# Side-chain changes in a minibinder against a DUF1934 protein

The site on this DUF1934 domain-containing protein from Bacillales posed a problem of mixed chemistry. Its β-strands carried aliphatic and aromatic side chains among serines and histidines, and its loops held several acidic residues. A binder had to cover the nonpolar surface without leaving buried polar groups short of partners.

Target sequence: MADSRKVLITLESVQDGSSHTHAYKGDWFRKEKSIFIRYIEPAVEGDTEAGEIRTLIRFRPEEMSVVRRGAIESEQLFVPGHRRAGSYQSQMTSLSLEAETLQLRLHAPGEDGVMKAMDTLPDQLPFTLEWEYELYVGDQMSGRFHIRLHIQEEQN

Starting design, a helical minibinder of 72 residues: SEALRAAIMDNILALIRFYFRGEDDEAREAGERILANYGDDLDPDERWVVDEAVEGKLTNERAIAFFRRRFL

Predicted structure:
Amino acid sequence: MADSRKVLITLESVQDGSSHTHAYKGDWFRKEKSIFIRYIEPAVEGDTEAGEIRTLIRFRPEEMSVVRRGAIESEQLFVPGHRRAGSYQSQMTSLSLEAETLQLRLHAPGEDGVMKAMDTLPDQLPFTLEWEYELYVGDQMSGRFHIRLHIQEEQN
Amino acid sequence: SEALRAAIMDNILALIRFYFRGEDDEAREAGERILANYGDDLDPDERWVVDEAVEGKLTNERAIAFFRRRFL
């Protein structure tokens, strides 16, 4: 495995104007043409599909994949301007999904410390990965999601 | 069937949208319709979210956990 860095991951999700934030501990590592972010969502007490979910995100400027394993199994590809098939499966539910990606961006601090959209993969922390998409379940547009994933060095 | 699962999920996502907009009566009514039309077909997590909406007990944490575990 390439050298990885321990990170604090702050996931901000906006749906219908409501912003929600969750924090996870994880790893960030970079390969030649991609960055990878991985984290574990621990089991939630009372959840009938109890168990952890392991998430791996591979980001490139032209596409991003999200693979989840454990209590659920899912795969989704996000390609700006395109609608791509994905899947979701749990013990009780299986869905065919599509995501139409409206934007996919990476932000990192410029020389002045202000976060700016970047054309290249980051060499340093922190950075923010941002994407917006419309989710299709069957033929129906079922929701619009705007996700920001803030990646910063784990304190202490 | 896949069509049934898709219909259920679409209705639950609509319920959650009402809830996030602060439209609690609309969320409750959506939950009542889901129970009437699909009650025997809901998985336990779907049932939990729908029941809480009908009872006026749905919280941000529950609503977010439902879609977070399913969609990113």

All structures, and all verdicts on whether binding rose, fell or held steady, came from computation rather than measurement. Each trial made a change to the working design, the best variant up to that point, and was compared with it.

## Trial 1: F71A

Binder F71, in the C-terminal loop, lay against target L97 and L135. Changing it to alanine was predicted to be harmful. The variant could not be placed reliably on the target, so its contacts were unknown, but a methyl group probably covered too little of these leucines.

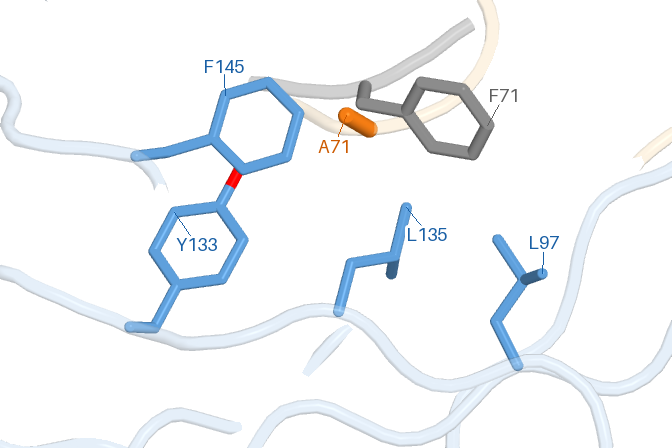
F71A with the old side chain in gray, the new one in orange, and target L97, Y133, L135 and F145 in blue. Each close-up shows one of several predicted models, with close polar atoms joined by dashes; some don't hold up in repeat predictions, and the text doesn't count them.

## Trial 2: L13R

In the binder's first helix, L13 rested on target S142. Arginine here was predicted to diminish binding. No dependable model of the complex emerged; a long, charged side chain may have been hard to accommodate.

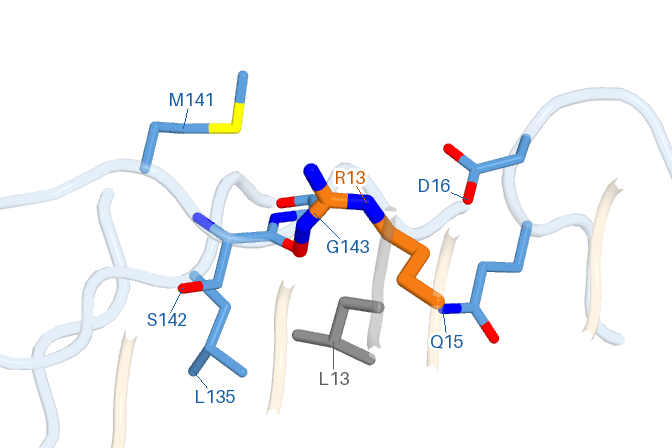
L13R with target Q15, D16, L135 and S142.

## Trial 3: I64L

Binder I64, in helix 4, touched target H20 and was exchanged for its isomer, leucine. The change was predicted to be harmless but offered no advantage, so isoleucine stayed. Leucine met the same histidine, and binder R69 picked up target A50. Side chains of equal size and similar chemistry apparently did the same job.

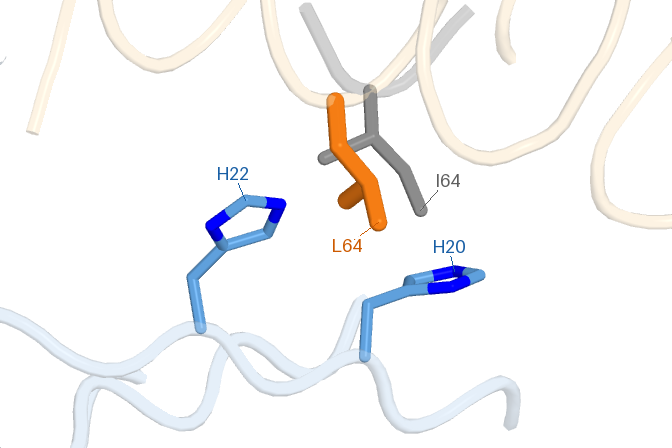
I64L beside target H20 and H22.

## Trial 4: L13H

Histidine replaced binder L13, the neighbor of target S142. The variant was expected to be a weaker binder. Its position on the target was uncertain, though a rigid, polar ring may have fitted poorly into the space leucine had occupied.

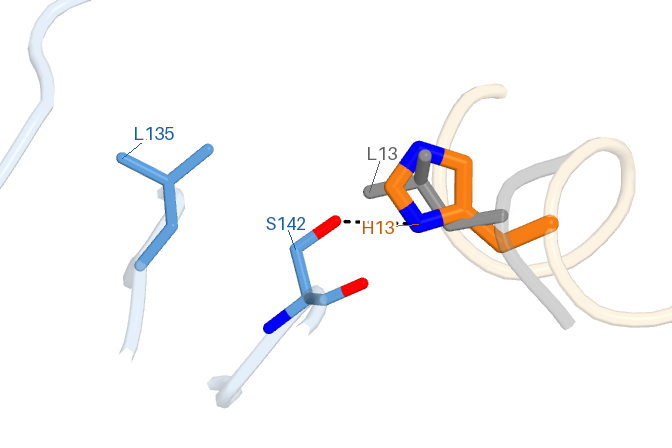
L13H near target L135 and S142.

## Trial 5: R68Y

Binder R68 lay against target H22 and hydrogen-bonded to it and to Y24, while its backbone bonded to the target's own R68. Tyrosine brought a predicted loss. Modelling gave no trustworthy arrangement, but tyrosine presumably lacked the flexible reach and multiple donors that let arginine serve both rings.

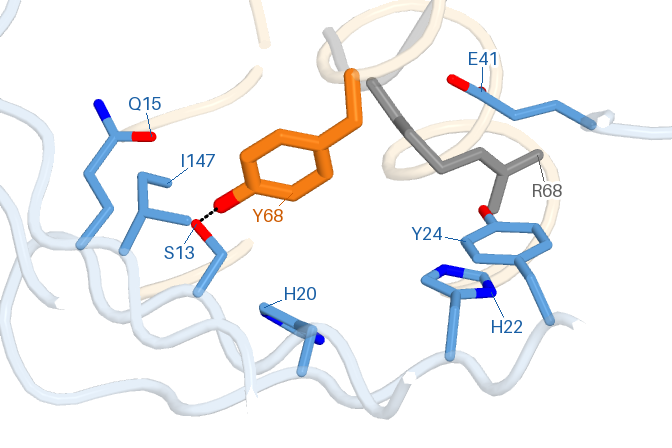
R68Y with target H20, H22, Y24 and E41.

## Trial 6: L13T

Binder L13, still against target S142, was shortened to threonine. Predicted binding was about the same, and leucine was retained. Threonine only grazed S142, binder M9 left target L95, and binder R17 lost its bond to the S142 backbone. Binder D43 also moved clear of the like-charged target E49. Position 13 seemed to accept a smaller residue more readily than a bulky polar one.

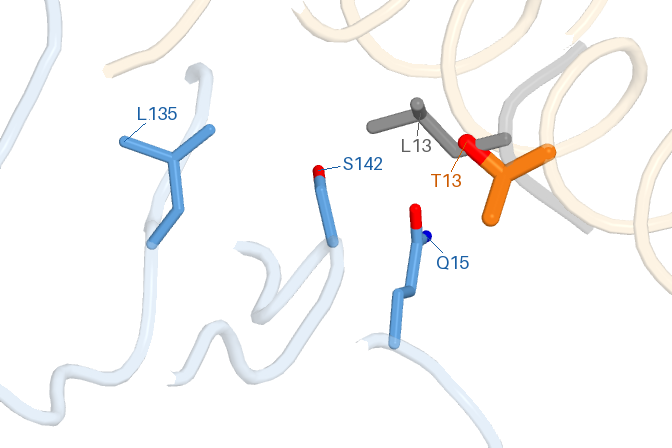
L13T with target Q15, L135 and S142.

## Trial 7: I64W

Tryptophan was placed at binder position 64, where isoleucine had reached only target H20. The modelled interaction got much stronger, and this variant became the working design.

The indole spread across target S13, V14, Q15, S18, S19 and H20, and W64 hydrogen-bonded to S18. Nearby, binder R21 met target D16, and binder N60 and E61 bonded to target S18 and H20, respectively. A broad ring with its own donor probably suited this polar stretch of strands, which neither isoleucine nor leucine could span.

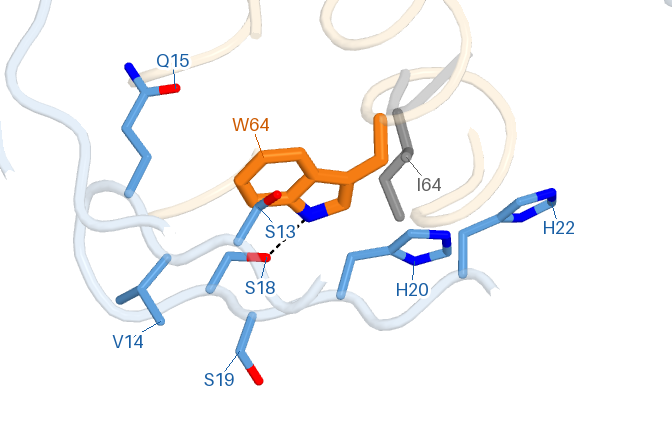
I64W with target S13, V14, Q15, S18, S19 and H20.

## Trial 8: R70Y

Binder R70, in helix 4, leaned on target Y88. Tyrosine in its place was predicted to diminish binding. The Y88 contact survived, and new contacts included a salt bridge from binder R62 to target D47. However, binder R21, R68 and R69 lost touch with target D16, L11 and V44, respectively. Contact with Y88 was apparently only part of what arginine supplied.

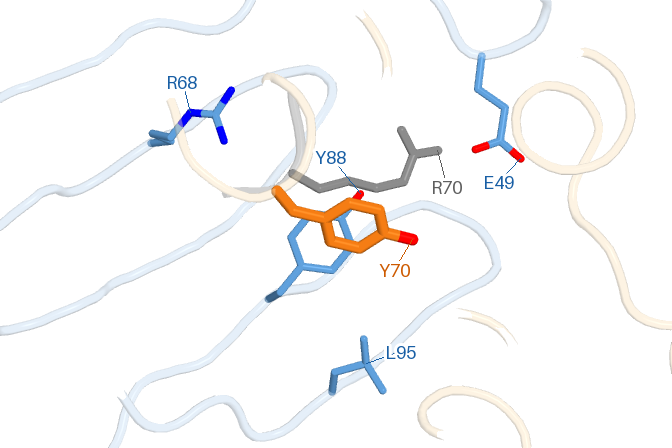
R70Y among target E49, R68, Y88 and L95.

## Trial 9: F71S

In the working design, binder F71 nestled among target L95, L97 and L135. Serine produced a large predicted loss. It touched target F145 and made a backbone hydrogen bond to target R68, but reached none of the leucines. Contacts also shifted far away, with binder F20 leaving target S18. As with alanine, the likely cause was a hydrophobic patch left uncovered.

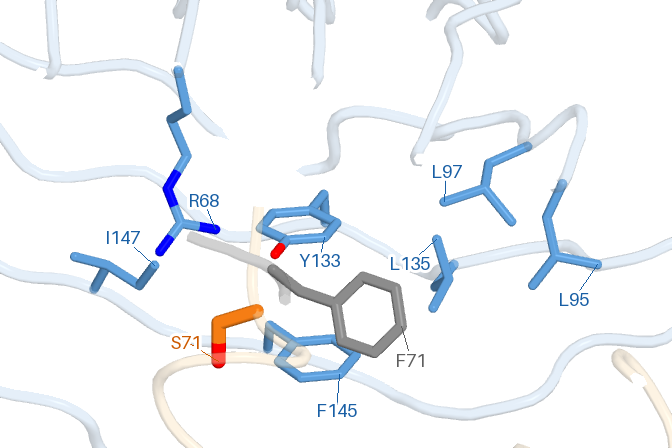
F71S with target R68, L95, L97, L135 and F145.

## Trial 10: A6I

Binder A6, in helix 1, only brushed target L95 and V137. Enlarging it to isoleucine was predicted to be harmful. The new side chain settled against target V137 and G138, and binder W48 gained target D47. These added contacts did not explain the result.

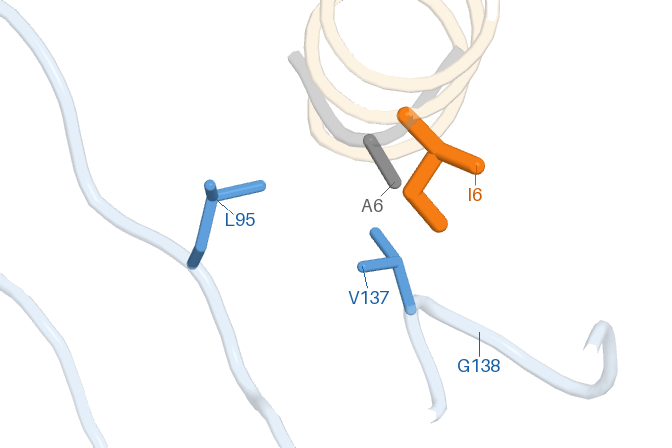
A6I near target L95, V137 and G138.

## Trial 11: W64T

Threonine replaced binder W64, which covered target S13 to Q15 and S18 to H20 and bonded to S18. The variant was expected to be a much weaker binder. Threonine kept only the H20 contact, as isoleucine and leucine had, and binder P44 and D45 lost contacts with target T48. This supported the inference that the breadth of the indole mattered.

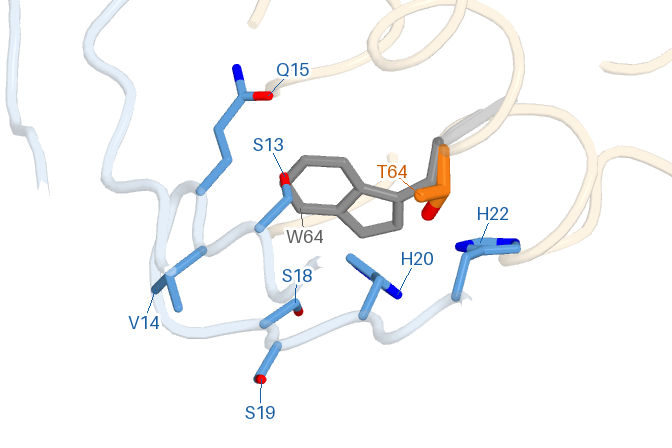
W64T with target S13, Q15, S18 and H20.

## Trial 12: L72Y

The binder's last residue, L72, was tucked against target L11 and V66. With tyrosine there, the modelled interaction got weaker. The ring held L11 but missed V66, and binder R69 traded contacts with target V44 and G51 for one with D47. The larger, more polar side chain may have sat poorly on this aliphatic surface.

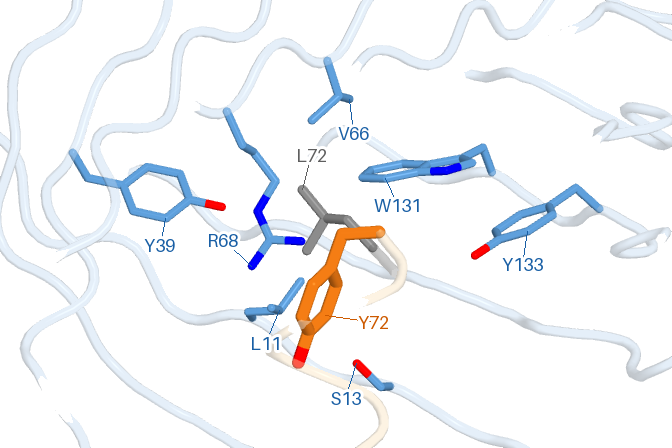
L72Y with target L11, V66, W131 and Y133.

## Trial 13: M9I

From helix 1, binder M9 bridged target L95 and V137. Isoleucine led to a predicted loss. It reached only L95, although binder A6 took up V137 and binder D10 bonded to target Q140, among other shifts. Methionine's longer, unbranched chain was probably better at spanning the two hydrophobic residues.

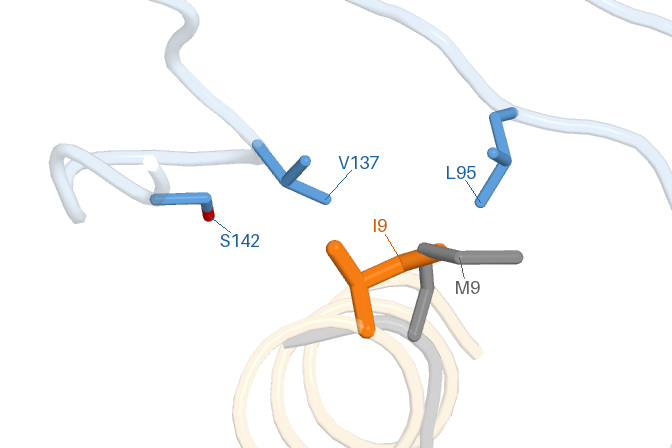
M9I with target L95, V137 and S142.

## Trial 14: E2L

Binder E2 hydrogen-bonded to both the side chain and the backbone of target S96. A change to leucine was predicted to diminish binding. Leucine merely skimmed target S94 and S96, and its inability to accept hydrogen bonds through its side chain was the likely reason.

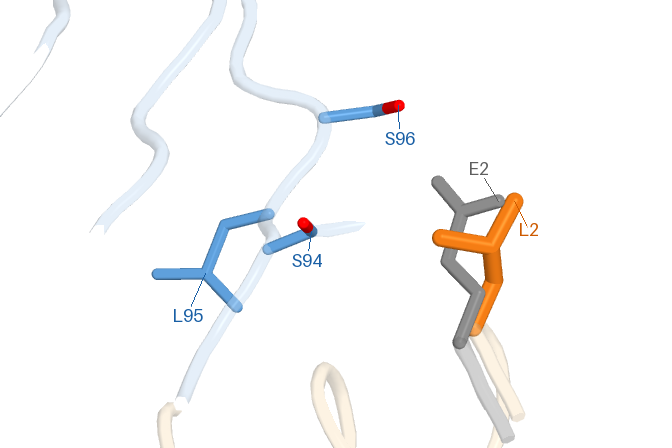
E2L beside target S94, L95 and S96.

## Trial 15: R70E

Glutamate reversed the charge of binder R70, which lay on target Y88. This was predicted to be very harmful. No reliable bound structure was obtained. Repulsion from the acidic target loop carrying E49 was a plausible cause, but there were no contacts to confirm it.

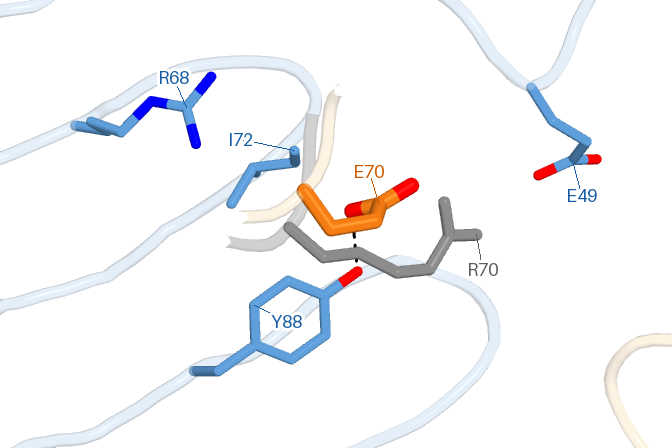
R70E with target E49, R68, I72 and Y88.

## Trial 16: N60S

Binder N60, in helix 4, formed a hydrogen bond with target S18. The modelled interaction got weaker with serine, which made only glancing contact with target H20. Binder W64 also lost its bond to S18. Serine was probably too short to reach, and asparagine may have helped to hold S18 in place for the indole.

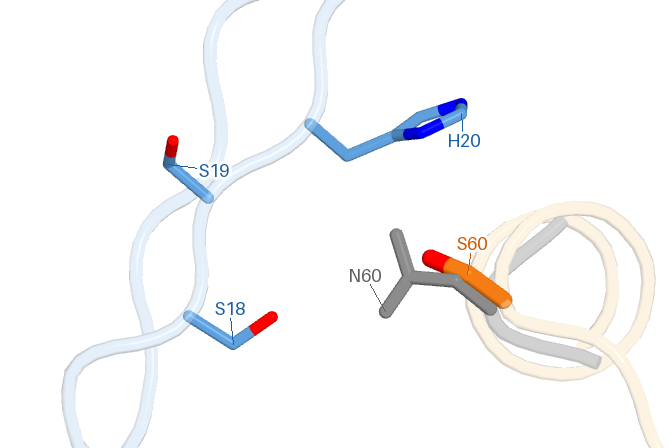
N60S near target S18, S19 and H20.

## Trial 17: R70M

Methionine, long but uncharged, replaced binder R70 against target Y88. A large predicted loss followed. Y88 remained in contact, but binder R21, E61 and R69 lost their interactions with target D16, H20 and V44, respectively. Taken with tyrosine and glutamate, this suggested a need for arginine's positively charged tip, although no salt bridge from R70 was seen.

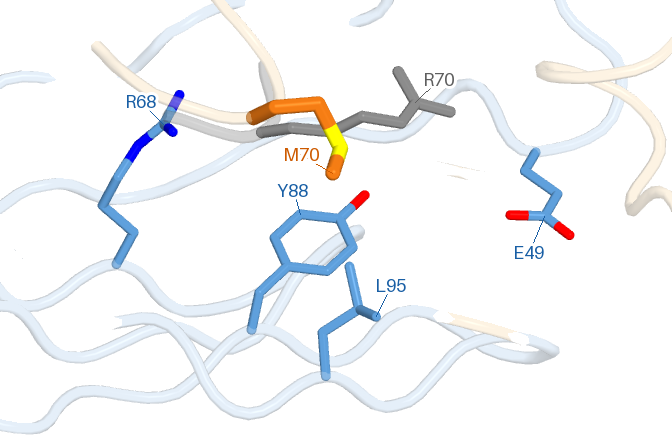
R70M among target E49, R68, Y88 and L95.

## Trial 18: F67L

Binder F67, in helix 4, sat against target F145. Leucine was predicted to boost binding greatly, and it joined W64 in the working design. L67 still touched F145, while binder D43 moved away from the like-charged target E49 and binder D45 lost a bond to the backbone of target T48. These contacts did little to explain the size of the effect; the smaller side chain may have let the helix seat more comfortably.

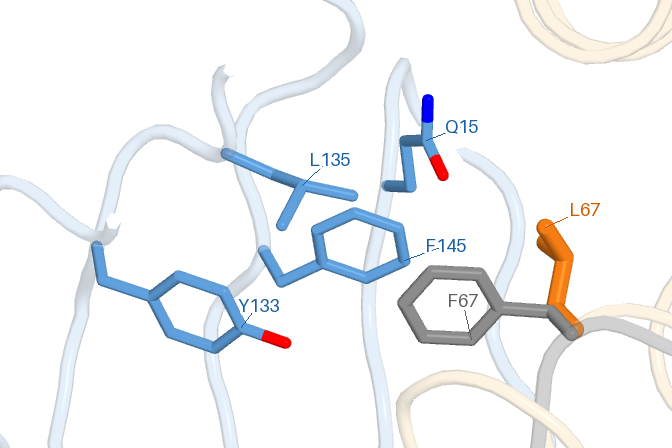
F67L with target Q15, Y133, L135 and F145.

## Trial 19: D43T

Binder D43, in the loop before helix 3, touched target M92. Threonine gave a predicted gain and was carried forward. It kept the M92 contact, and binder R68 gained a hydrogen bond to target Y24, though binder D45 came close to the like-charged target E49. A neutral side chain with a methyl group plausibly suited the methionine better than a carboxylate did.

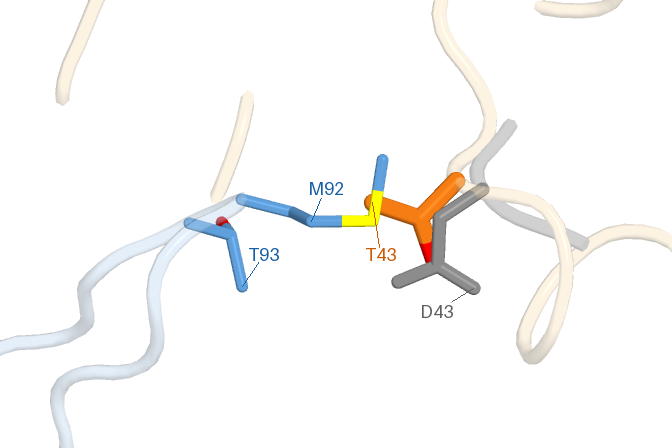
D43T beside target M92 and T93.

## D43T+I64W+F67L

The best design of the series carried D43T+I64W+F67L. It was expected to be a much stronger binder than the starting design, and its interface was modelled with confidence.

Final sequence: SEALRAAIMDNILALIRFYFRGEDDEAREAGERILANYGDDLTPDERWVVDEAVEGKLTNERAWAFLRRRFL

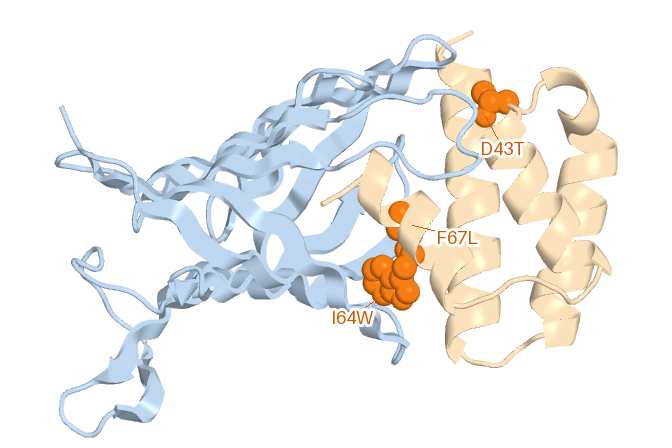
The whole final complex, with the target in pale blue, the binder in pale orange and the side chains of D43T+I64W+F67L as orange spheres.

## What the target wanted from a binder

The predictions favored an interface centered on the binder's fourth helix and tail. Tryptophan at 64 covered the target strands around S18, supported by asparagine at 60. Leucine was preferred to phenylalanine at 67, against target F145, and to tyrosine at 72, against target L11 and V66. Position 71 called for a large hydrophobic side chain, here phenylalanine, over target L97 and L135. Arginine was favored both at 68, where it bonded to the target's polar rings, and at 70, beside target Y88.

Along the binder's first helix, the predictions favored a hydrogen-bond acceptor at 2 for target S96, alanine at 6, flexible methionine at 9, and leucine or threonine at 13. In the loop at 43, neutral threonine was preferred to aspartate.

The changes to avoid, on this computed evidence, were shrinking binder N60, W64 or F71, removing arginine from 68 or 70, and placing bulky polar residues at 13 or 72. Isoleucine at 6 or 9 and leucine at 2 were also disfavored. Of the enlargements tried, only tryptophan at 64, where there was a broad surface to cover, was predicted to be helpful.